# Designing a helical minibinder against FliJ

The target is FliJ from Parvularculaceae, a helical protein of the bacterial flagellar export machinery. Its binding site runs along two helical segments, one near each end of the chain shown, and mixes exposed hydrophobic side chains with polar and charged ones.

Target sequence: MATPTEQLKELKKIAQIRFDKERHQLTAINEEIARLDQERKALKKQIKDISSGEQASPASLMNAYAYLDALTRKAELLDAERHEAYERTQAQREKIKTALASKIRVDGMDEA

Starting binder, 72 residues: HPILDRIARKIAYLRRARRAAAGAYRHLTRTGDPGSPHVRDSLLVLEVAIEILDEGIASLQRRYRREARAAS

This is the structural model for those sequences.
């Protein structure tokens, strides 16, 4: 049977592990947002460059419009993915708050 | 009053933790790369910690006042 001191040490360890897990998940989501922002920026620049370019023939114009349409749909999908990831950061903030509140309580049990 | 002493020690612990978190927040704000996701995540954690500590201190201060009245 673990002593009260050993039990508290284990509770502190568990609380720290749970907090670290939630913090690492927030970091992972924000890294995903950063990657999406890079892709979105590059794609939007590509769309702008093609949209301002000159086309020499009807076939070239038709191919450019089809390509622009595909790029625009991709940009819309990336915008939606970024929004969803941002919503996940808000949910993750609440998980971090819960885990951190538990950690603070456990860390202070031996101050009484 | 042992109960009042225990509550006061808990408040003191939370205040020490708050000072450490606030100091770390100021240091990271001054020295950290604002474009770094790690720096932004660390600042968020410190803000949440300060919020929790402020709520806990206020709650313990209310409990202290109640117990002090009951002991008088």
């Amino acid at each position: 049977m673990a002593t009260p001191t050993e039990q508290l040490k284990e509770l502190k360890k568990i609380a720290q592990i749970r907090f670290d897990k939630e913090r690492h998940q927030l970091t992972a989501i924000n890294e995903e947002i950063a990657r999406l922002d890079q892709e979105r920026k590059a794609l939007k620049k590509q769309i702008k460059d093609i949209s301002s370019g000159e086309q020499a023939s009807p076939a070239s114009l038709m191919n450019a419009y089809a390509y622009l349409d595909a790029l625009t749909r991709k940009a819309e999908l990336l915008d939606a993915e970024r929004h969803e990831a941002y919503e996940r950061t808000q949910a993750q903030r609440e998980k971090i708050k819960t885990a951190l509140a538990s950690k603070i309580r456990v860390d202070g049990m031996d101050e009484a | 009053h042992p109960i009042l002493d225990r509550i006061a020690r808990k408040i003191a612990y939370l205040r020490r933790a708050r000072r450490a978190a606030a100091g770390a927040y100021r240091h990271l704000t001054r020295t950290g790369d604002p474009g770094s996701p790690h720096v932004r995540d660390s600042l968020l954690v410190l803000e949440v910690a300060i919020e929790i500590l402020d709520e806990g201190i206020a709650s313990l201060q209310r409990r202290y006042r109640r117990e002090a009245r009951a002991a008088s």

The structures described here, like every gain, loss and neutral effect, are computational estimates and not measurements.

Helix 2 of the binder supplies most of the starting interface. It runs from target Thr27 and Asn30, past Phe19 and Leu26, to the basic pair Arg93 and Lys97 and a hydrophobic patch formed by Leu100, Ala101 and Ile104. Binder helix 1 lies against the target's C-terminal end, from Gly108 to Ala112. Each round modifies the best design so far, called the reference, and is compared with it.

## The start of helix 2 and its surroundings

Round 1 combines T31S and L44I, and the modelled interface improves greatly. On helix 2, binder Leu44 rests against target Arg93, whereas Ile44 lies against Leu26, a natural partner for a branched hydrocarbon. Binder Pro37 also settles against target Asn30 and Glu31, and binder Asp41 gains packing with target Thr27. Position 31, on helix 1, makes no lasting contact as either threonine or serine. Neither change can be credited alone, and both are carried forward.

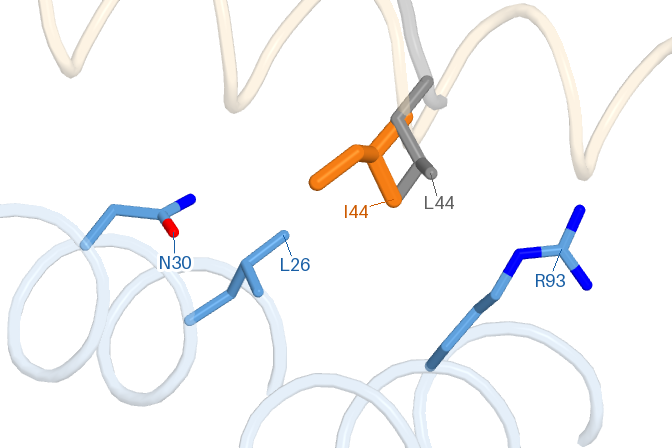
L44I beside target Leu26, Asn30 and Arg93, with the old side chain in gray, the new one in orange and target residues in blue. Only one of the repeated predictions is pictured each time, with dashes for its possible hydrogen bonds; the text goes by what most predictions agree on, which may be fewer bonds.

Round 2 tries H38Y with R40V, a pair expected to reduce affinity sharply. In the reference, binder His38 has no stable partner and binder Arg40 sits near the similarly charged target Arg82. Removing that repulsion looks attractive, yet the variant cannot be placed reliably on the target. The old contacts do not explain the loss.

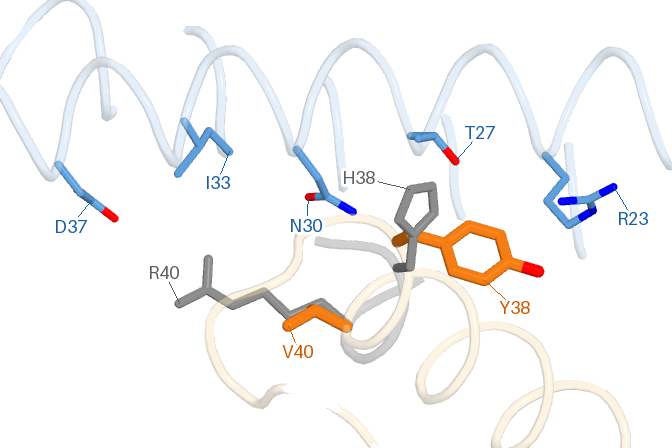
H38Y and R40V, shown with target Arg23, Thr27, Asn30, Ile33 and Asp37.

Round 3 makes R6V and P37K, and the modelled interface deteriorates severely, leaving no dependable binding arrangement. Binder Arg6, on helix 1, has no persistent contact in the reference, while Pro37 meets target Asn30 and Glu31. Proline often suits the start of a helix, so a flexible lysine may cost both local shape and packing, although the two changes are not separated.

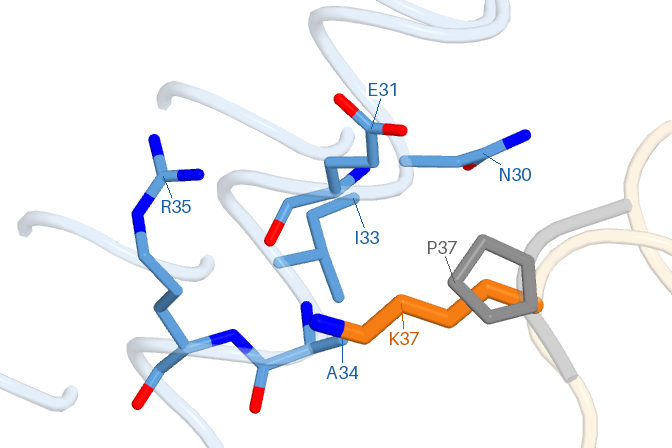
P37K, laid onto the reference pose, near target Asn30, Glu31 and Ala34.

## The basic pair, Arg93 and Lys97

Round 4 introduces E51D, which is expected to reduce affinity greatly. Binder Glu51, on helix 2, forms salt bridges with target Arg93 and Lys97. Aspartate keeps the charge but is one methylene shorter, and it only grazes Arg93. The likely lesson is that a complementary charge needs enough reach to meet its partners.

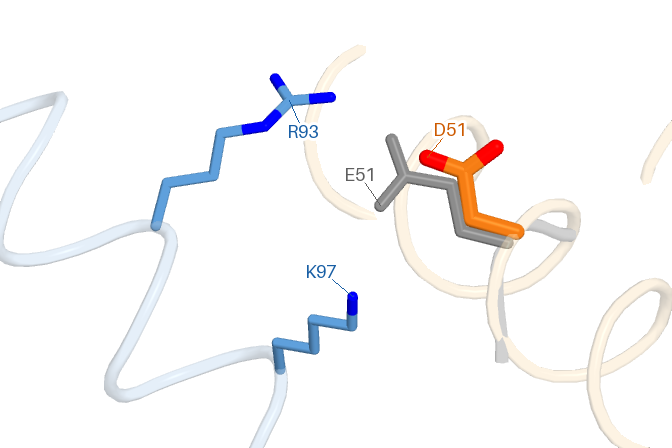
E51D opposite target Arg93 and Lys97.

## The target's C-terminal end and the central interface

Round 5 tests K10F on helix 1, and predicted affinity is essentially unchanged. Binder Lys10 only brushes target Ala112, while phenylalanine covers Gly108. Binder Tyr13 gains contact with target Asp107 and hydrogen bonds to the backbone of Ile104 and Gly108. Farther away, binder Pro37 loses its packing and Asp41 leaves target Leu26, which may offset those gains. The reference keeps Lys10.

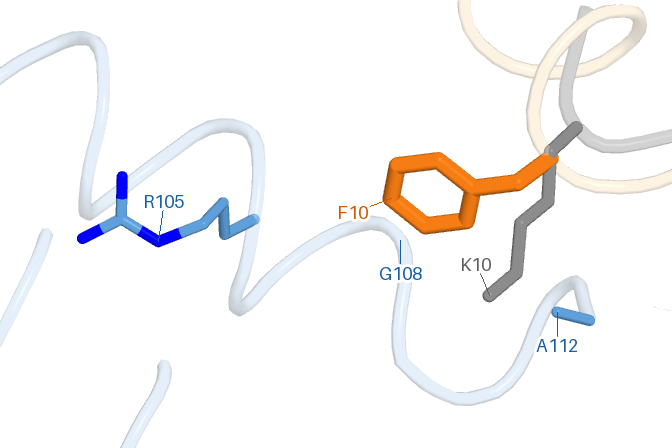
K10F with target Arg105, Gly108 and Ala112.

Round 6 pairs R6S with V45I, and the modelled interface holds about level. Binder Ser6, like the arginine, has no regular contact. On helix 2, Ile45 touches target Phe19 and Arg23 just as valine does, and binder Ser42 loses its hydrogen bond to Arg23. The extra carbon finds no new partner, and neither change is kept. Arg6 appears dispensable, which points toward P37K as the problem in round 3, though Val6 is not tested alone.

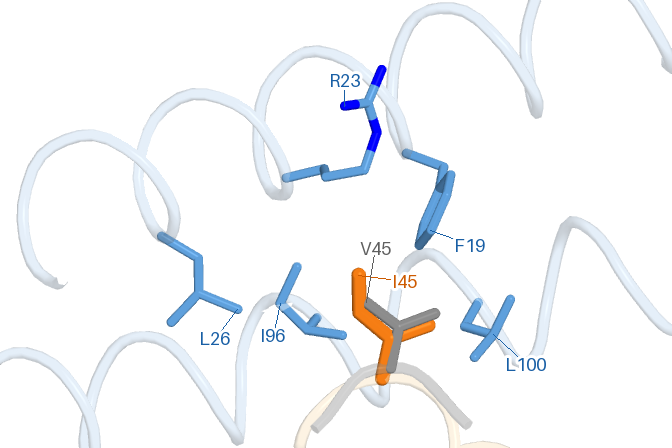
V45I among target Phe19, Arg23, Leu26, Ile96 and Leu100.

Round 7 makes K10W, which is expected to enhance affinity. Where lysine hardly reaches target Ala112, tryptophan spreads over Arg105, Gly108, Met109 and Ala112. Binder Tyr13 again gains hydrogen bonds to the target backbone at Ile104 and Gly108. Glycine leaves a shallow opening on a helix surface, and the broad indole plausibly spans it better than phenylalanine does, here without losses elsewhere. Trp10 joins the reference.

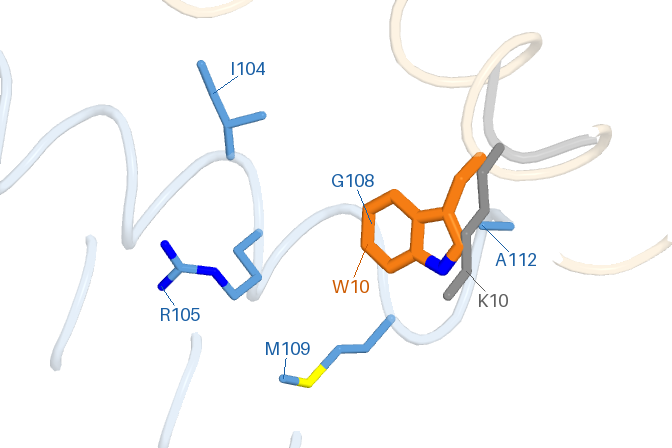
K10W with target Ile104, Arg105, Gly108, Met109 and Ala112.

## Charged, hydrophobic and polar contacts along helix 2

Round 8 tries E51R, and the modelled interface deteriorates drastically. The glutamate's salt bridges to target Arg93 and Lys97 are removed, and no reliable complex emerges. A positive side chain facing this basic pair would probably be repelled. Together with E51D, this suggests that binder position 51 needs both negative charge and length.

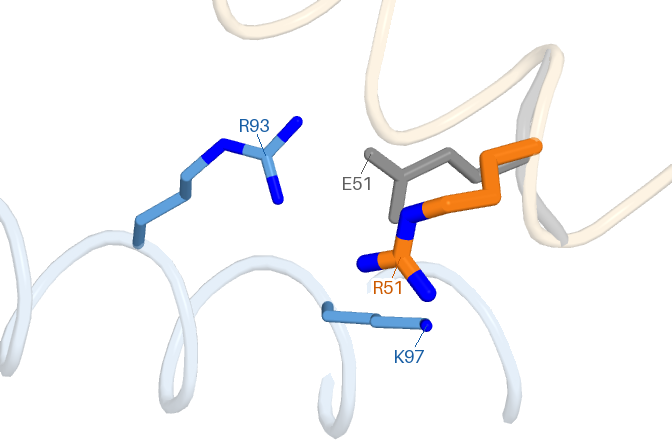
E51R, superimposed on the reference pose, with target Arg93 and Lys97.

Round 9 introduces I52Y, which is expected to reduce affinity. Binder Ile52 nestles among target Lys97, Leu100, Ala101 and Ile104. Tyrosine retains the others but loses Leu100, and binder Trp10 loses target Met109. A long, flat ring with a polar tip seems to fit this patch less well than a compact aliphatic group, so Ile52 stays.

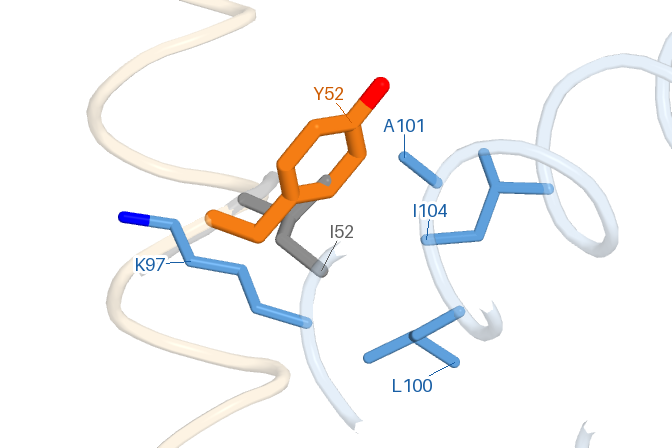
I52Y against target Lys97, Leu100, Ala101 and Ile104.

Round 10 tests D41N, with no appreciable effect on predicted affinity. Binder Asp41 hydrogen-bonds to target Thr27 and Asn30. Asparagine keeps the bond and the packing at Thr27 and adds contact with Leu26, but gives up the bond to Asn30. The trade appears even, suggesting that negative charge is not essential here. The change is not adopted.

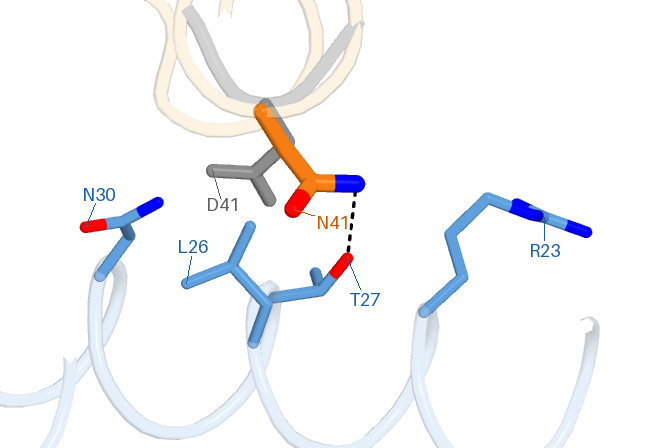
D41N beside target Arg23, Leu26, Thr27 and Asn30.

Round 11 combines Y13R and I52W, and the modelled interface deteriorates greatly, with no trustworthy placement of the binder. On helix 1, Tyr13 lies over target Gly108 and Glu111 and bonds to the target backbone, a role that flexible arginine may not reproduce. Tryptophan may also crowd the patch occupied by binder Ile52, as the tyrosine result would suggest. Either change or both could be responsible.

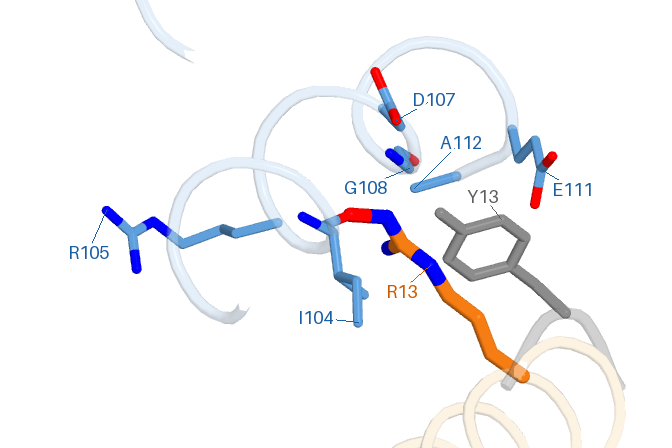
Y13R with target Ile104, Asp107, Gly108 and Glu111.

Round 12 makes I44S and L53Y, which together are expected to reduce affinity steeply. In the reference, binder Ile44 contacts target Leu26 and binder Leu53 contacts target Ile104. The variant's position on the target is too uncertain to assign new contacts. Serine offers little hydrophobic surface and tyrosine may be too bulky, but their separate costs are unknown.

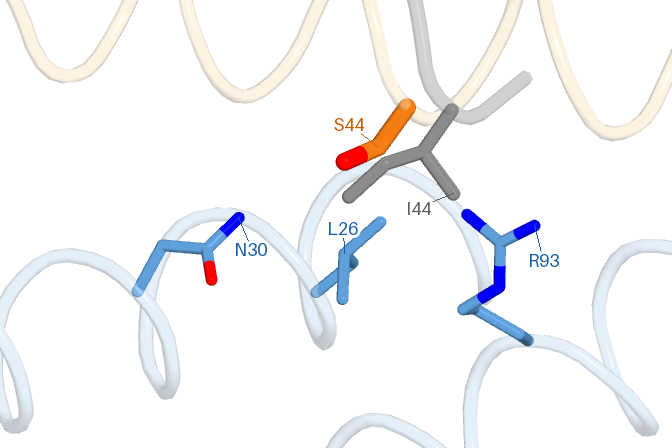
I44S near target Leu26, Asn30 and Arg93.

Round 13 tries D41T, and the modelled interface improves. Threonine preserves the aspartate's hydrogen bonds to target Thr27 and Asn30 while also leaning on Leu26, and binder His38 comes into contact with Thr27. A side chain bearing both a hydroxyl and a methyl group seems well matched to this border between polar and hydrophobic surface. Unlike asparagine, it reaches Leu26 without sacrificing Asn30. Thr41 is carried forward.

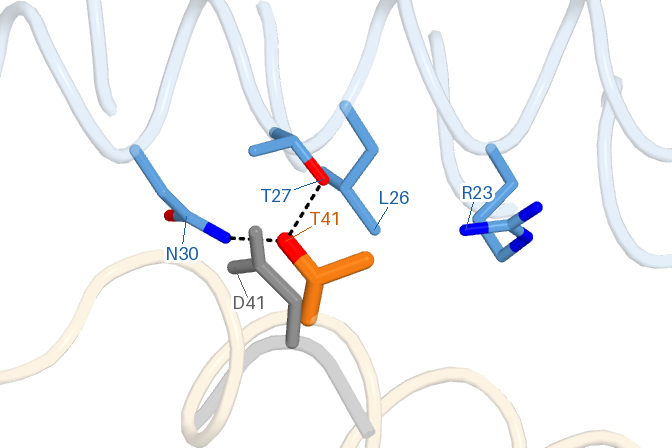
D41T beside target Arg23, Leu26, Thr27 and Asn30.

Round 14 restores the starting leucine with I44L, and predicted affinity stays about the same. Leucine now touches target Arg93 as well as the isoleucine's partner, Leu26. The reference keeps Ile44, but either isomer appears to serve. This cautions against crediting round 1 to L44I: Ser31 may contribute indirectly, although the binder has since changed at other positions.

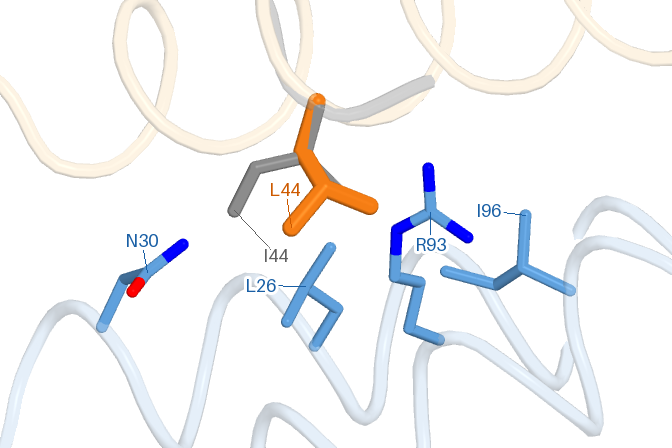
I44L among target Leu26, Asn30, Arg93 and Ile96.

## The rim beside Arg93 and Ile104

Round 15 pairs L14V with E47K, and a large reduction in affinity is expected. Binder Leu14, on helix 1, only skims target Ile104, and binder Glu47, on helix 2, has marginal contact with target Arg93. Even so, the variant yields no convincing complex. Valine could weaken the binder's own helix, and lysine could repel Arg93, but the pairing does not distinguish these possibilities.

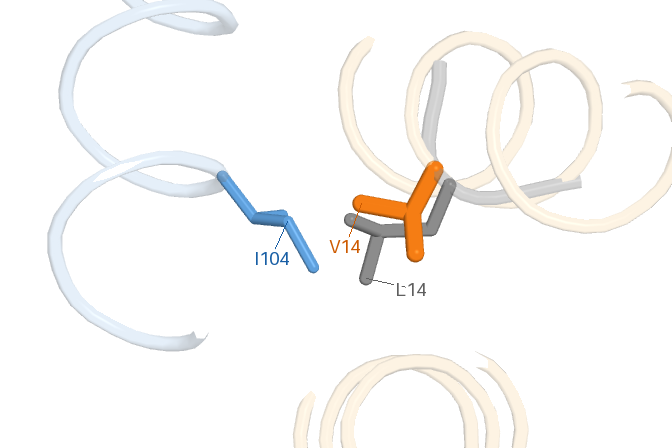
L14V, laid onto the reference pose, with target Ile104.

Round 16 tests E47R alone, and the modelled interface deteriorates severely. Although the glutamate hardly touches target Arg93, arginine leaves the binder without a well-defined position on the target. Both variants with a positive residue at 47 fare poorly, which is consistent with repulsion by the target's basic pair. Charge can matter even where direct contact is slight.

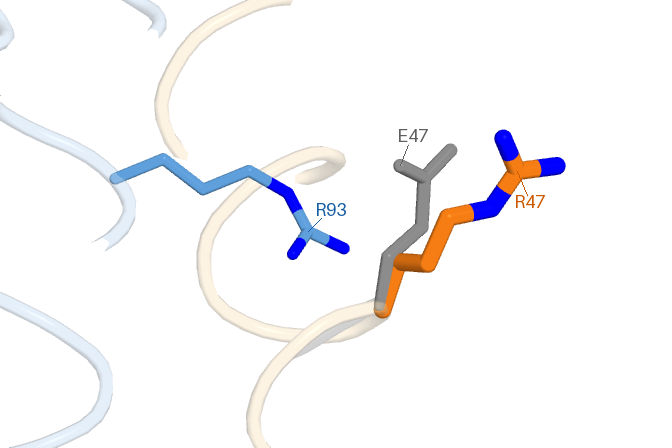
E47R, superimposed on the reference pose, with target Arg93.

## The interface as a whole

The best design is the reference from round 13, carrying K10W, T31S, D41T and L44I. Together these changes are expected to enhance affinity greatly over the start, and the complex is predicted with confidence.

Its sequence: HPILDRIARWIAYLRRARRAAAGAYRHLTRSGDPGSPHVRTSLIVLEVAIEILDEGIASLQRRYRREARAAS

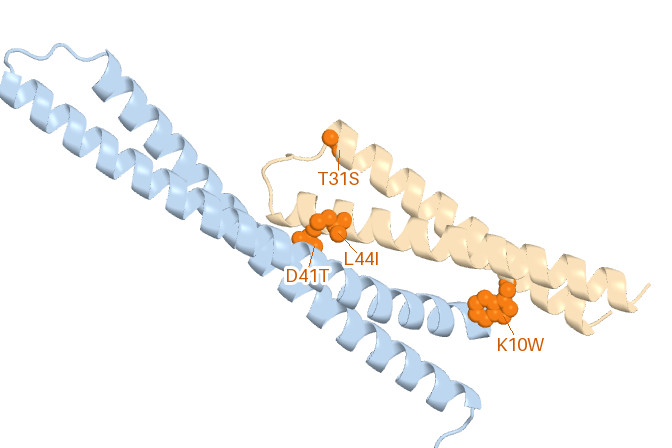
The whole complex, with the target in pale blue, the binder in pale orange and the side chains changed by K10W, T31S, D41T and L44I as orange spheres.

On binder helix 1, the predictions favor aromatic residues over the surface around target Gly108: a broad tryptophan at 10 and a tyrosine at 13 that can bond to the backbone. Beside them, binder Arg16 pairs with target Glu111.

On helix 2, they favor threonine at 41, where hydrogen bonding to target Thr27 and Asn30 combines with packing on Leu26. Aliphatic side chains at binder positions 44, 45, 48, 52 and 53 form the hydrophobic stripe, with some latitude at 44 and 45. Glutamate at 51 reaches target Arg93 and Lys97, supported by binder Glu55, which is not varied here.

The predictions argue against shortening Glu51, placing positive charge at 47 or 51, and putting a large aromatic ring at 52. Keeping binder Tyr13, Leu14, Pro37, His38, Arg40 and Leu53, and avoiding a small polar residue at 44, also looks prudent, though that advice rests only on paired changes.